User: Which surface of the target does this nanobody cover? The target is the nucleoid-associated protein KDB45_05370 from Mycobacteriaceae.

Target: MQPGTPPGDPGHLGTFGQQVPPQGIQDLQAALAKAAQMQQALVEAQRKIAETEATGQAGGGLVQATLNGNGQVVSVRIDPQVVDPNDVETLQDLVVGALQDAAQNMRETVKAILGPVAAASGRPLPES

Starting nanobody: EVQLVESGGGLVQPGGSLRLSCAASGYTSSLKQMGWYRQAPGKGREFVAAIFSSDLTVYADSVKGRFTISRDNSKNTVYLQMNSLRAEDTAVYYCAAGSTGSDRYDYWGQGTQVTVSS

Predicted structure:
């Protein structure tokens, strides 16, 4: 609340504050509205992230993996070309690679969703 | 870190052959795969072939049967034998290497031009 202004004005006899909120109250109301807007933006960003899926690739696309915004593995697609009982190690590497690529794509999508929220708050996004 | 140096590009007539080489140096023991991508003018980068530490090879459909990827005994040099070349094979060919099995390669060479022209 700001101290009475127009204070010291000799011609003014009215009671202020009852008809026009004091400047401090208007500043507080603006700050609360801004905070509410930022909280709503964060909730919406969290909702978008939860609905997001990201796909990753390995072996020239012959193995694909999909993660959701909760970090769960949704699916893995494996082309039979890379399935060899005598070379299980390469198949394992391809599956891990596709999952890692999907995770990186998810991080990039999350960063993009959070960018507007961070800009509105004046805070930088977490890196990596 | 790993450095990749390509060589062997050039001008060749349709139906001809070229052999590209990619020499890797530095901390190469961490690599799980090496391979080739290509980029024609005005187009995006396109997968060509890769070879994994297990010697498994994979090829794009567009080059299968015409191109062969292989590796020397040191496992630090990878070759791309390109046969039955066509005009659509004209591109800058990039060597790439990765420490995972993903298509997100960590290291890239500077590229070598292959031109297939009458």
């Amino acid at each position: 609340m700001q101290p009475g202004t127009p204070p010291g004005d000799p011609g003014h006899l009215g009671t202020f504050g009852q008809q026009v909120p004091p400047q401090g109250i208007q500043d507080l109301q603006a700050a609360l509205a801004k905070a509410a807007q930022m909280q709503q933006a964060l909730v919406e960003a969290q909702r978008k992230i939860a609905e997001t899926e990201a796909t990753g690739q390995a072996g020239g696309g012959l193995v694909q993996a999909t993660l959701n915004g909760n970090g769960q593995v949704v699916s893995v697609r494996i082309d039979p070309q890379v399935v060899d009982p005598n070379d299980v190690e390469t198949l394992q590497d391809l599956v891990v690679g596709a999952l890692q690529d999907a995770a990186q794509n998810m991080r990039e999508t999350v960063k993009a969703i959070l960018g507007p929220v961070a800009a509105a708050s004046g805070r930088p996004l977490p890196e990596s | 870190e790993v450095q990749l140096v390509e060589s062997g590009g050039g001008l060749v007539q349709p139906g001809g052959s070229l052999r590209l080489s990619c020499a890797a140096s530095g901390y190469t023991s961490s690599l799980k795969q090496m391979g080739w991508y290509r980029q024609a003018p005005g187009k995006g980068r396109e997968f060509v072939a890769a070879i994994f530490s297990s010697d498994l090879t994979v090829y794009a459909d567009s080059v299968k049967g015409r191109f062969t990827i292989s590796r020397d005994n040191s496992k630090n040099t990878v070759y791309l034998q390109m046969n039955s070349l066509r005009a659509e094979d004209t591109a800058v060919y990039y060597c790439a290497a990765g420490s995972t099995g993903s298509d997100r390669y960590d290291y890239w060479g500077q590229g070598t031009q292959v031109t297939v022209s009458s």

Expert: It covers a helix running past the target's Thr90, Leu94 and Glu108, and a neighbouring strand leading into the Gly59–Gly61 loop. Numbering is sequential along each chain. All structures and effects here are computed, not measured by experiment.

User: Consider G101D+R104S in CDR3. Gly101 grazes the target's Asp93 and Leu94, while Arg104 forms salt bridges with its Asp101 and Glu108. Does this raise, lower or preserve binding?

Expert: It lowers predicted binding sharply, and no reliable pose emerges. Placing an acid near the target's Asp93 while removing a positive charge probably suits this acidic helix poorly.

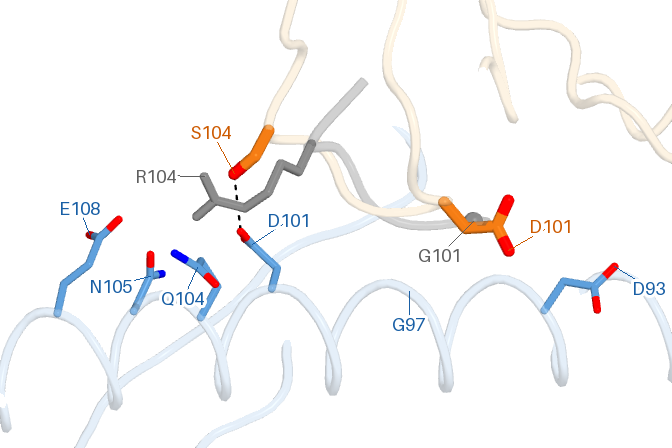
G101D+R104S near the target's Asp93, Asp101 and Glu108, with old side chains gray, new ones orange and target residues blue. Only one of the repeated predictions is pictured each time, with dashes for its possible hydrogen bonds; the text counts only contacts that most of the models share.

User: Could Y59W+G101L+R104N weaken the interaction? It changes the same two positions, plus CDR2's Tyr59, which brushes the target's Gln81.

Expert: Unlikely; it should strengthen it, and this variant becomes the baseline. Leu101 packs against the target's Asp93 and Leu94 and makes a backbone hydrogen bond with its Gly59. Trp59 still only brushes Gln81, and Asn104 loses the salt bridges. The new packing plausibly outweighs that loss.

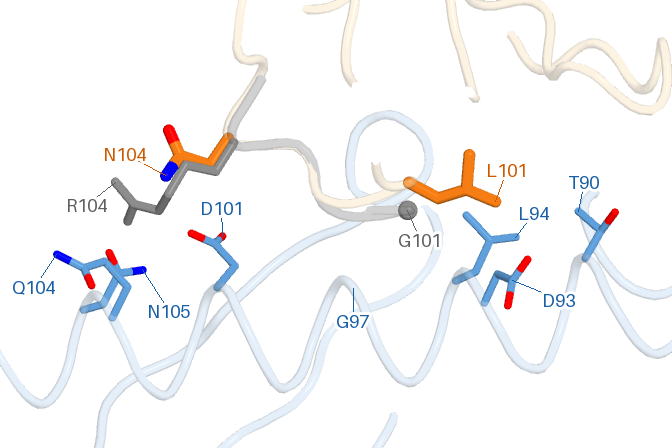
G101L+R104N beside the target's Asp93, Leu94 and Asp101.

User: How does W59S+S102Q alter recognition? Trp59 has that light contact, and Ser102 sits against the target's Gly97.

Expert: Predicted recognition worsens greatly, with no dependable pose. Glycine lets a partner approach the helix closely, so glutamine may be too long here, though losing tryptophan could also matter.

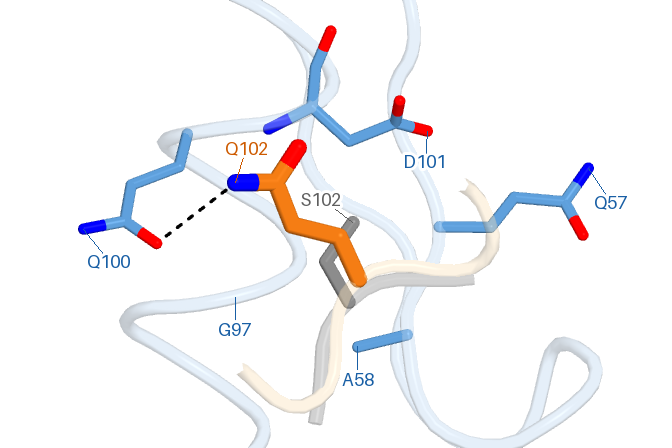
S102Q near the target's Gly97 and Gln100.

User: True or false: relative to the baseline, W59Y+D103S would favor binding. Trp59 skims the target's Gln81. Asp103 pairs backbone to backbone with its Gln57 and hydrogen-bonds to the backbone of Gly59, Gly60 and Gly61.

Expert: False; it is predicted to disfavor binding. Tyr59 gains a backbone hydrogen bond to Gln81. Ser103 keeps the Gln57 pairing but bonds to only Gly60 of the three glycines, plus Ala58. A hydroxyl probably cannot engage the loop as fully as a carboxylate.

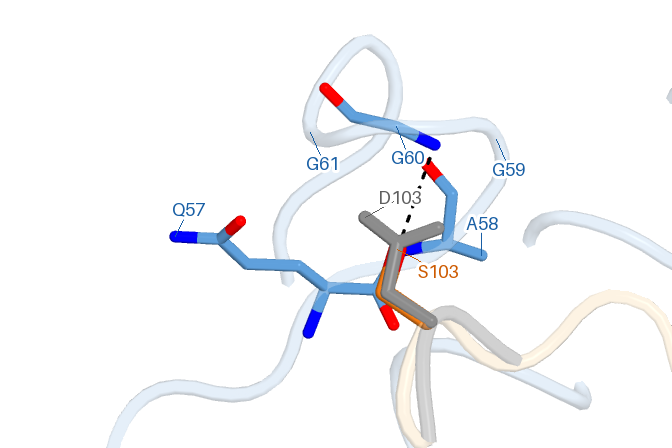
D103S beside the target's Gln57–Gly61 stretch.

User: Consider V58Y+S102N+D103M. Val58 rests on the target's Gly59 and Leu62, Ser102 on its Gly97, and Asp103 holds the glycine loop. What happens to binding?

Expert: Predicted binding falls steeply, without a credible pose. Methionine cannot reproduce the carboxylate's hydrogen bonds, and the other two swaps may crowd close contacts.

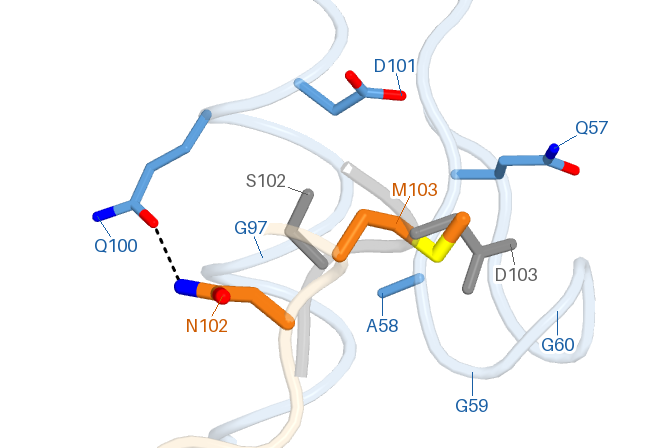
D103M+S102N near the target's Gly59, Gly60 and Gly97.

User: Could S99T+N104R weaken the interaction? Ser99 has no stable target contact, and Asn104 just reaches the target's Asp101.

Expert: Unlikely; it should strengthen it, and both swaps enter the baseline. Arg104 regains salt bridges with the target's Asp101 and Glu108, packs against its Gln104 and hydrogen-bonds to Asn105. Thr99 makes no lasting contact, so the long, positive arginine is the likelier contributor.

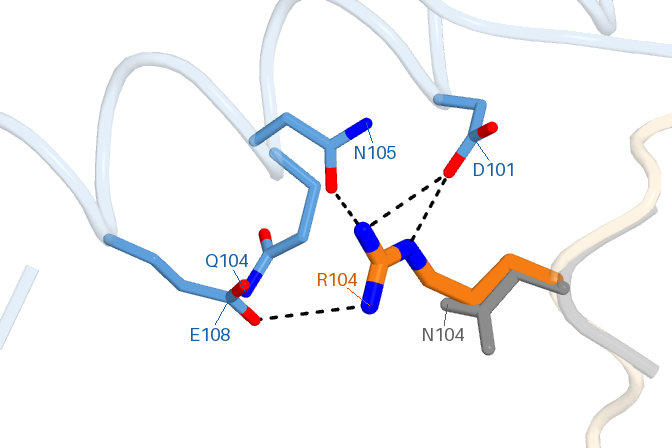
N104R among the target's Asp101, Gln104, Asn105 and Glu108.

User: How does L56N+D103T alter recognition? Leu56 in CDR2 grazes the target's Thr90, and Asp103 grips the glycine loop.

Expert: Modelled recognition becomes much worse. Asn56 packs against the target's Glu89 and Thr90 and hydrogen-bonds to Asp93, but Thr103 loses the bonds to all three glycines. The binder's Lys32 also loses its salt bridge with Asp93. Releasing the loop probably costs more than Asn56 adds.

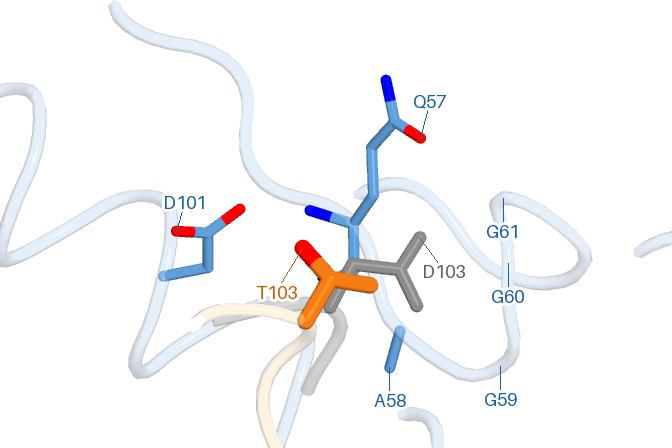
D103T beside the target's Gln57, Ala58 and glycine loop.

User: True or false: M34V+G98S+D103S would favor binding. Met34 in CDR1 and Gly98 in CDR3 make no steady target contact, while Asp103 holds the loop.

Expert: False; predicted binding is strongly disfavored. Ser103 now engages only the target's Gln57. Val34 and Ser98 stay off the target, though they might alter the binder's loop shapes.

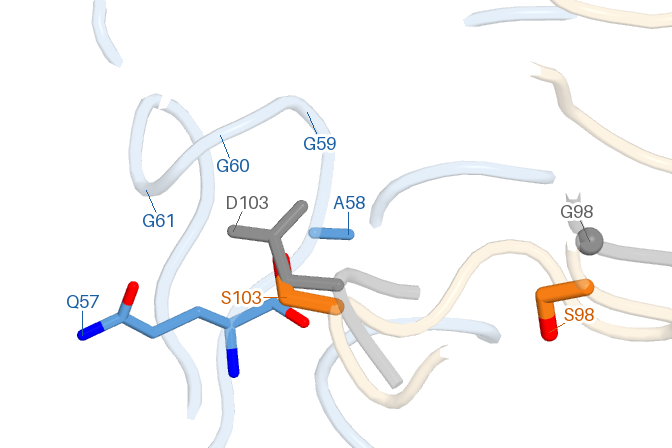
D103S+G98S with the target's Gln57–Gly61 stretch.

User: Consider T100R+R104P. Thr100 brushes the target's Gln100, and Arg104 bridges its two acids. Does binding rise, fall or hold?

Expert: It falls in the prediction. Arg100 finds no steady partner, and Pro104 only grazes the target's Asp101. The binder's Leu101 loses its backbone bond to the target's Gly59, and Lys32 its salt bridge. Arginine apparently needs the right placement, and proline may also distort CDR3.

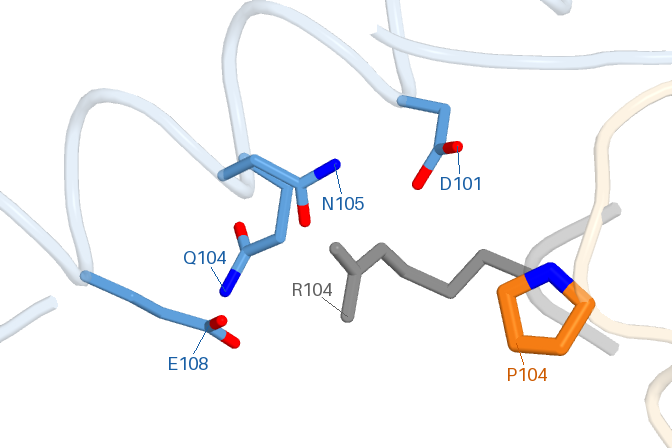
R104P near the target's Asp101 and Glu108.

User: Could F52Y+D103L weaken the interaction? Phe52 in CDR2 lies against the target's Gly59, Thr90 and Leu94, and Asp103 bonds to the loop.

Expert: Yes, it likely weakens it severely, and no convincing pose remains. Leucine's side chain cannot accept hydrogen bonds, and tyrosine's hydroxyl may fit poorly into a largely nonpolar contact.

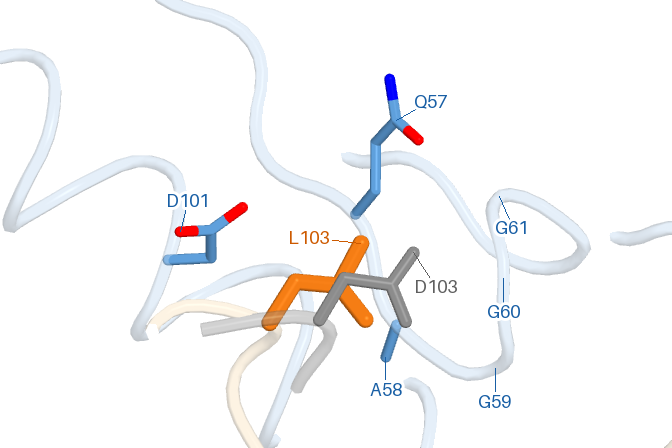
D103L beside the target's Gln57 and glycine loop.

User: How does L101F+D103E alter recognition? Leu101 contacts the target's Asp93, Leu94 and Gly59, next to Asp103's loop bonds.

Expert: Predicted recognition worsens. Phe101 keeps the helix packing but loses the Gly59 backbone bond, and Lys32's salt bridge goes. Glu103 bonds to the target's Gly59 and Gly60 but misses Gly61, suggesting that length matters as well as charge.

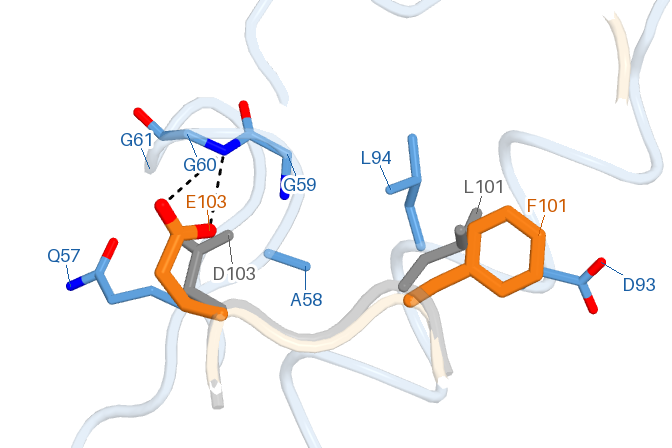
D103E+L101F with the target's glycine loop, Asp93 and Leu94.

User: True or false: F52W+V58K+L101F would favor binding. Phe52 and Leu101 both touch the target's Leu94, and Val58 its Leu62.

Expert: False; it is expected to disfavor binding heavily, with no trustworthy pose. Two enlarged side chains may compete around Leu94, while lysine brings a charge to the nonpolar Leu62.

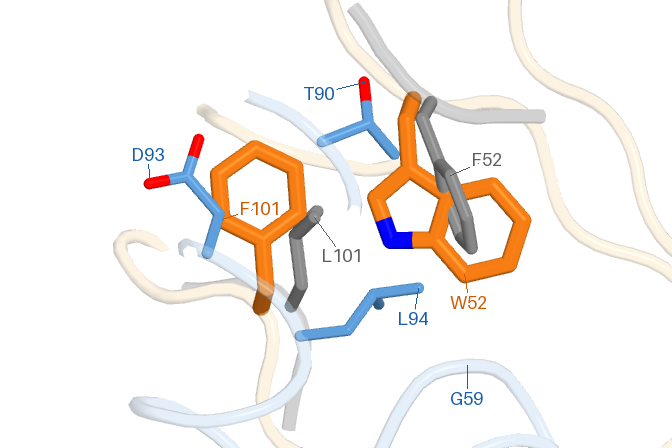
L101F+F52W around the target's Thr90, Asp93 and Leu94.

User: Consider S102L+D103H. Ser102 meets the target's Gly97, and Asp103 its strand and loop. Which way does binding move?

Expert: Far down, by the prediction. Leu102 still touches Gly97, but His103 leaves the strand and loop for the target's Asp101. Contacts made by the binder's Lys32, Leu101 and Arg104 also disappear, suggesting that the bulkier pair displaces CDR3.

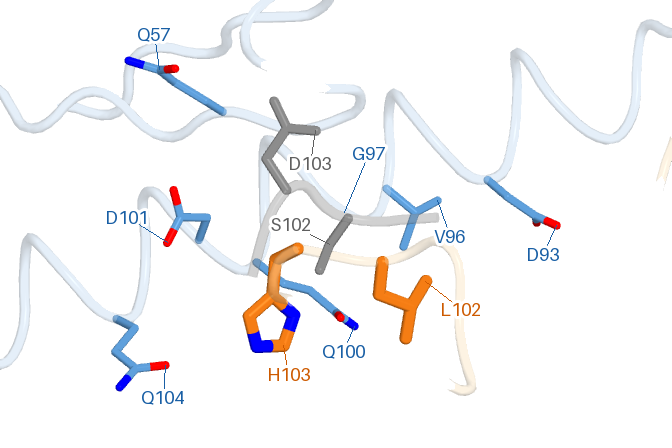
D103H+S102L near the target's Gln57, Gly97 and Asp101, with the old binder overlaid on the new pose.

User: Could F52Y+R104Y weaken the interaction? Phe52 packs against the target's Thr90 and Leu94, and Arg104 pairs with its Asp101 and Glu108.

Expert: Yes, it likely weakens it greatly, leaving the pose unresolved. Tyr104 cannot form salt bridges, but an earlier baseline manages without them, so its bulk or Tyr52's hydroxyl probably contributes.

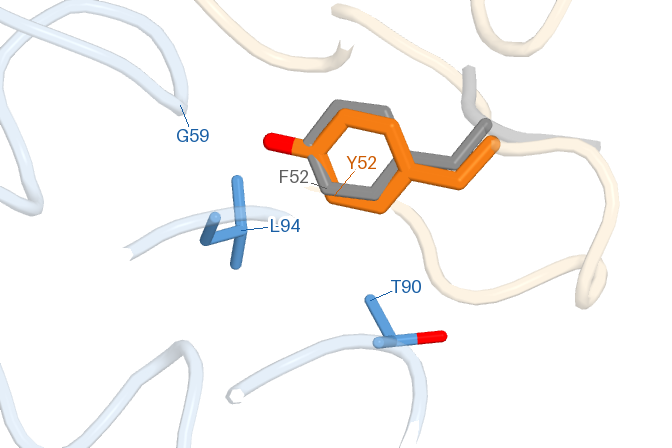
F52Y near the target's Gly59, Thr90 and Leu94.

User: How does S54T+L101R+S102T alter recognition? Ser54 hydrogen-bonds to the target's Thr90, Leu101 packs on its Asp93 and Leu94, and Ser102 on Gly97.

Expert: Predicted recognition deteriorates sharply, and no pose is reliable. Despite the nearby Asp93, a charge may be unwelcome beside Leu94, and the branched threonines could crowd their sites.

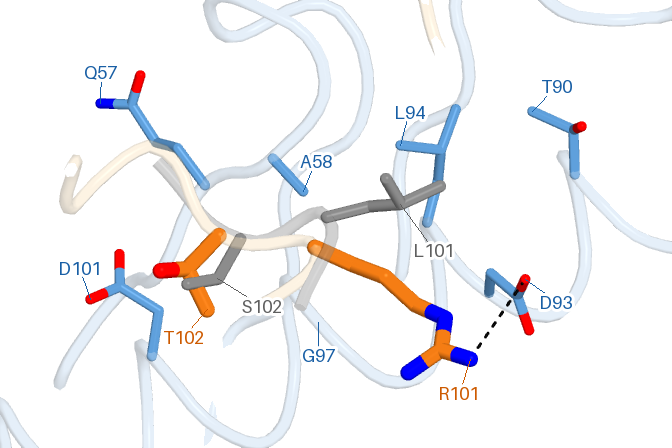
L101R+S102T near the target's Asp93, Leu94 and Gly97.

User: True or false: L56Q+L101F would favor binding. Leu56 grazes the target's Thr90, while Leu101 contacts its Asp93, Leu94 and Gly59.

Expert: True, according to the prediction, and it becomes the baseline. Gln56 hydrogen-bonds to the backbone of the target's Val82, and Phe101 packs against Asp93 and Leu94. Position 101's backbone bond, Lys32's salt bridge and Phe52's contact with Gly59 are lost. The new bond and broader ring may compensate, though neither swap is tested alone.

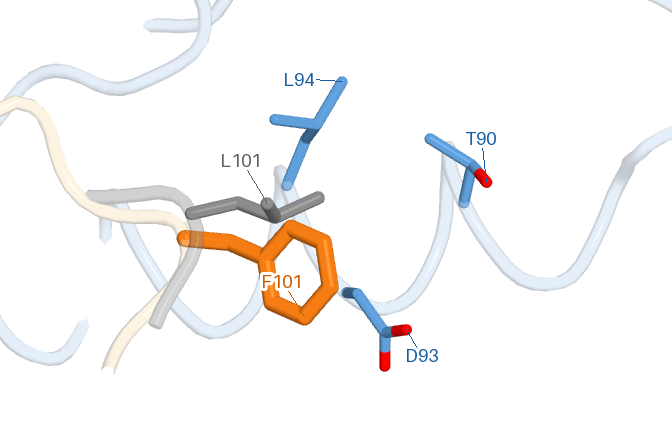
L101F beside the target's Thr90, Asp93 and Leu94.

User: Which design is best overall?

Expert: That variant, carrying L56Q+Y59W+S99T+G101F relative to the start. Its predicted binding is far better than the starting design's, with moderate confidence in the interface.

Final nanobody: EVQLVESGGGLVQPGGSLRLSCAASGYTSSLKQMGWYRQAPGKGREFVAAIFSSDQTVWADSVKGRFTISRDNSKNTVYLQMNSLRAEDTAVYYCAAGTTFSDRYDYWGQGTQVTVSS

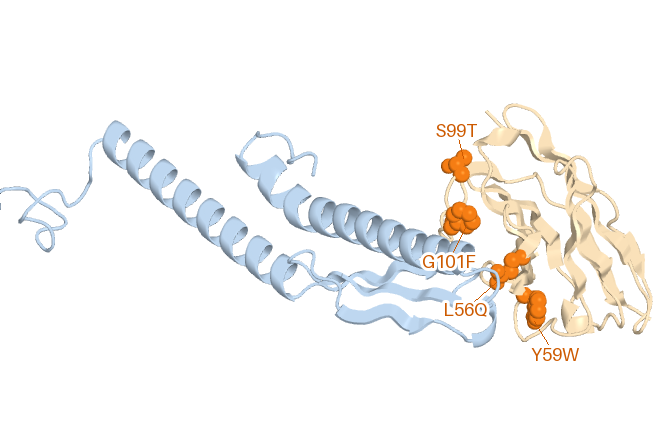
The final complex, with the target pale blue, the binder pale orange and side chains differing from the start as orange spheres.

User: What does this target want from a binder?

Expert: The predictions favor a CDR3 with Asp103 accepting hydrogen bonds from the target's glycine loop, leucine or phenylalanine at 101 against its Leu94, a small Ser102 over its Gly97, and Arg104 reaching its Asp101 and Glu108.

In CDR2, they favor Phe52 and Val58 packing on the target's Leu94 and Leu62 respectively, with Ser54 and Gln56 hydrogen-bonding to its Asp87, Thr90 and Val82. Trp59 meets the target's Gln81, and framework Phe47 covers its Gly60.

They argue against replacing Asp103, even with glutamate, putting a charge at 101, or enlarging 52, 58 or 102. Every variant doing so fares worse, although each combines several swaps, so the individual effects remain inferences.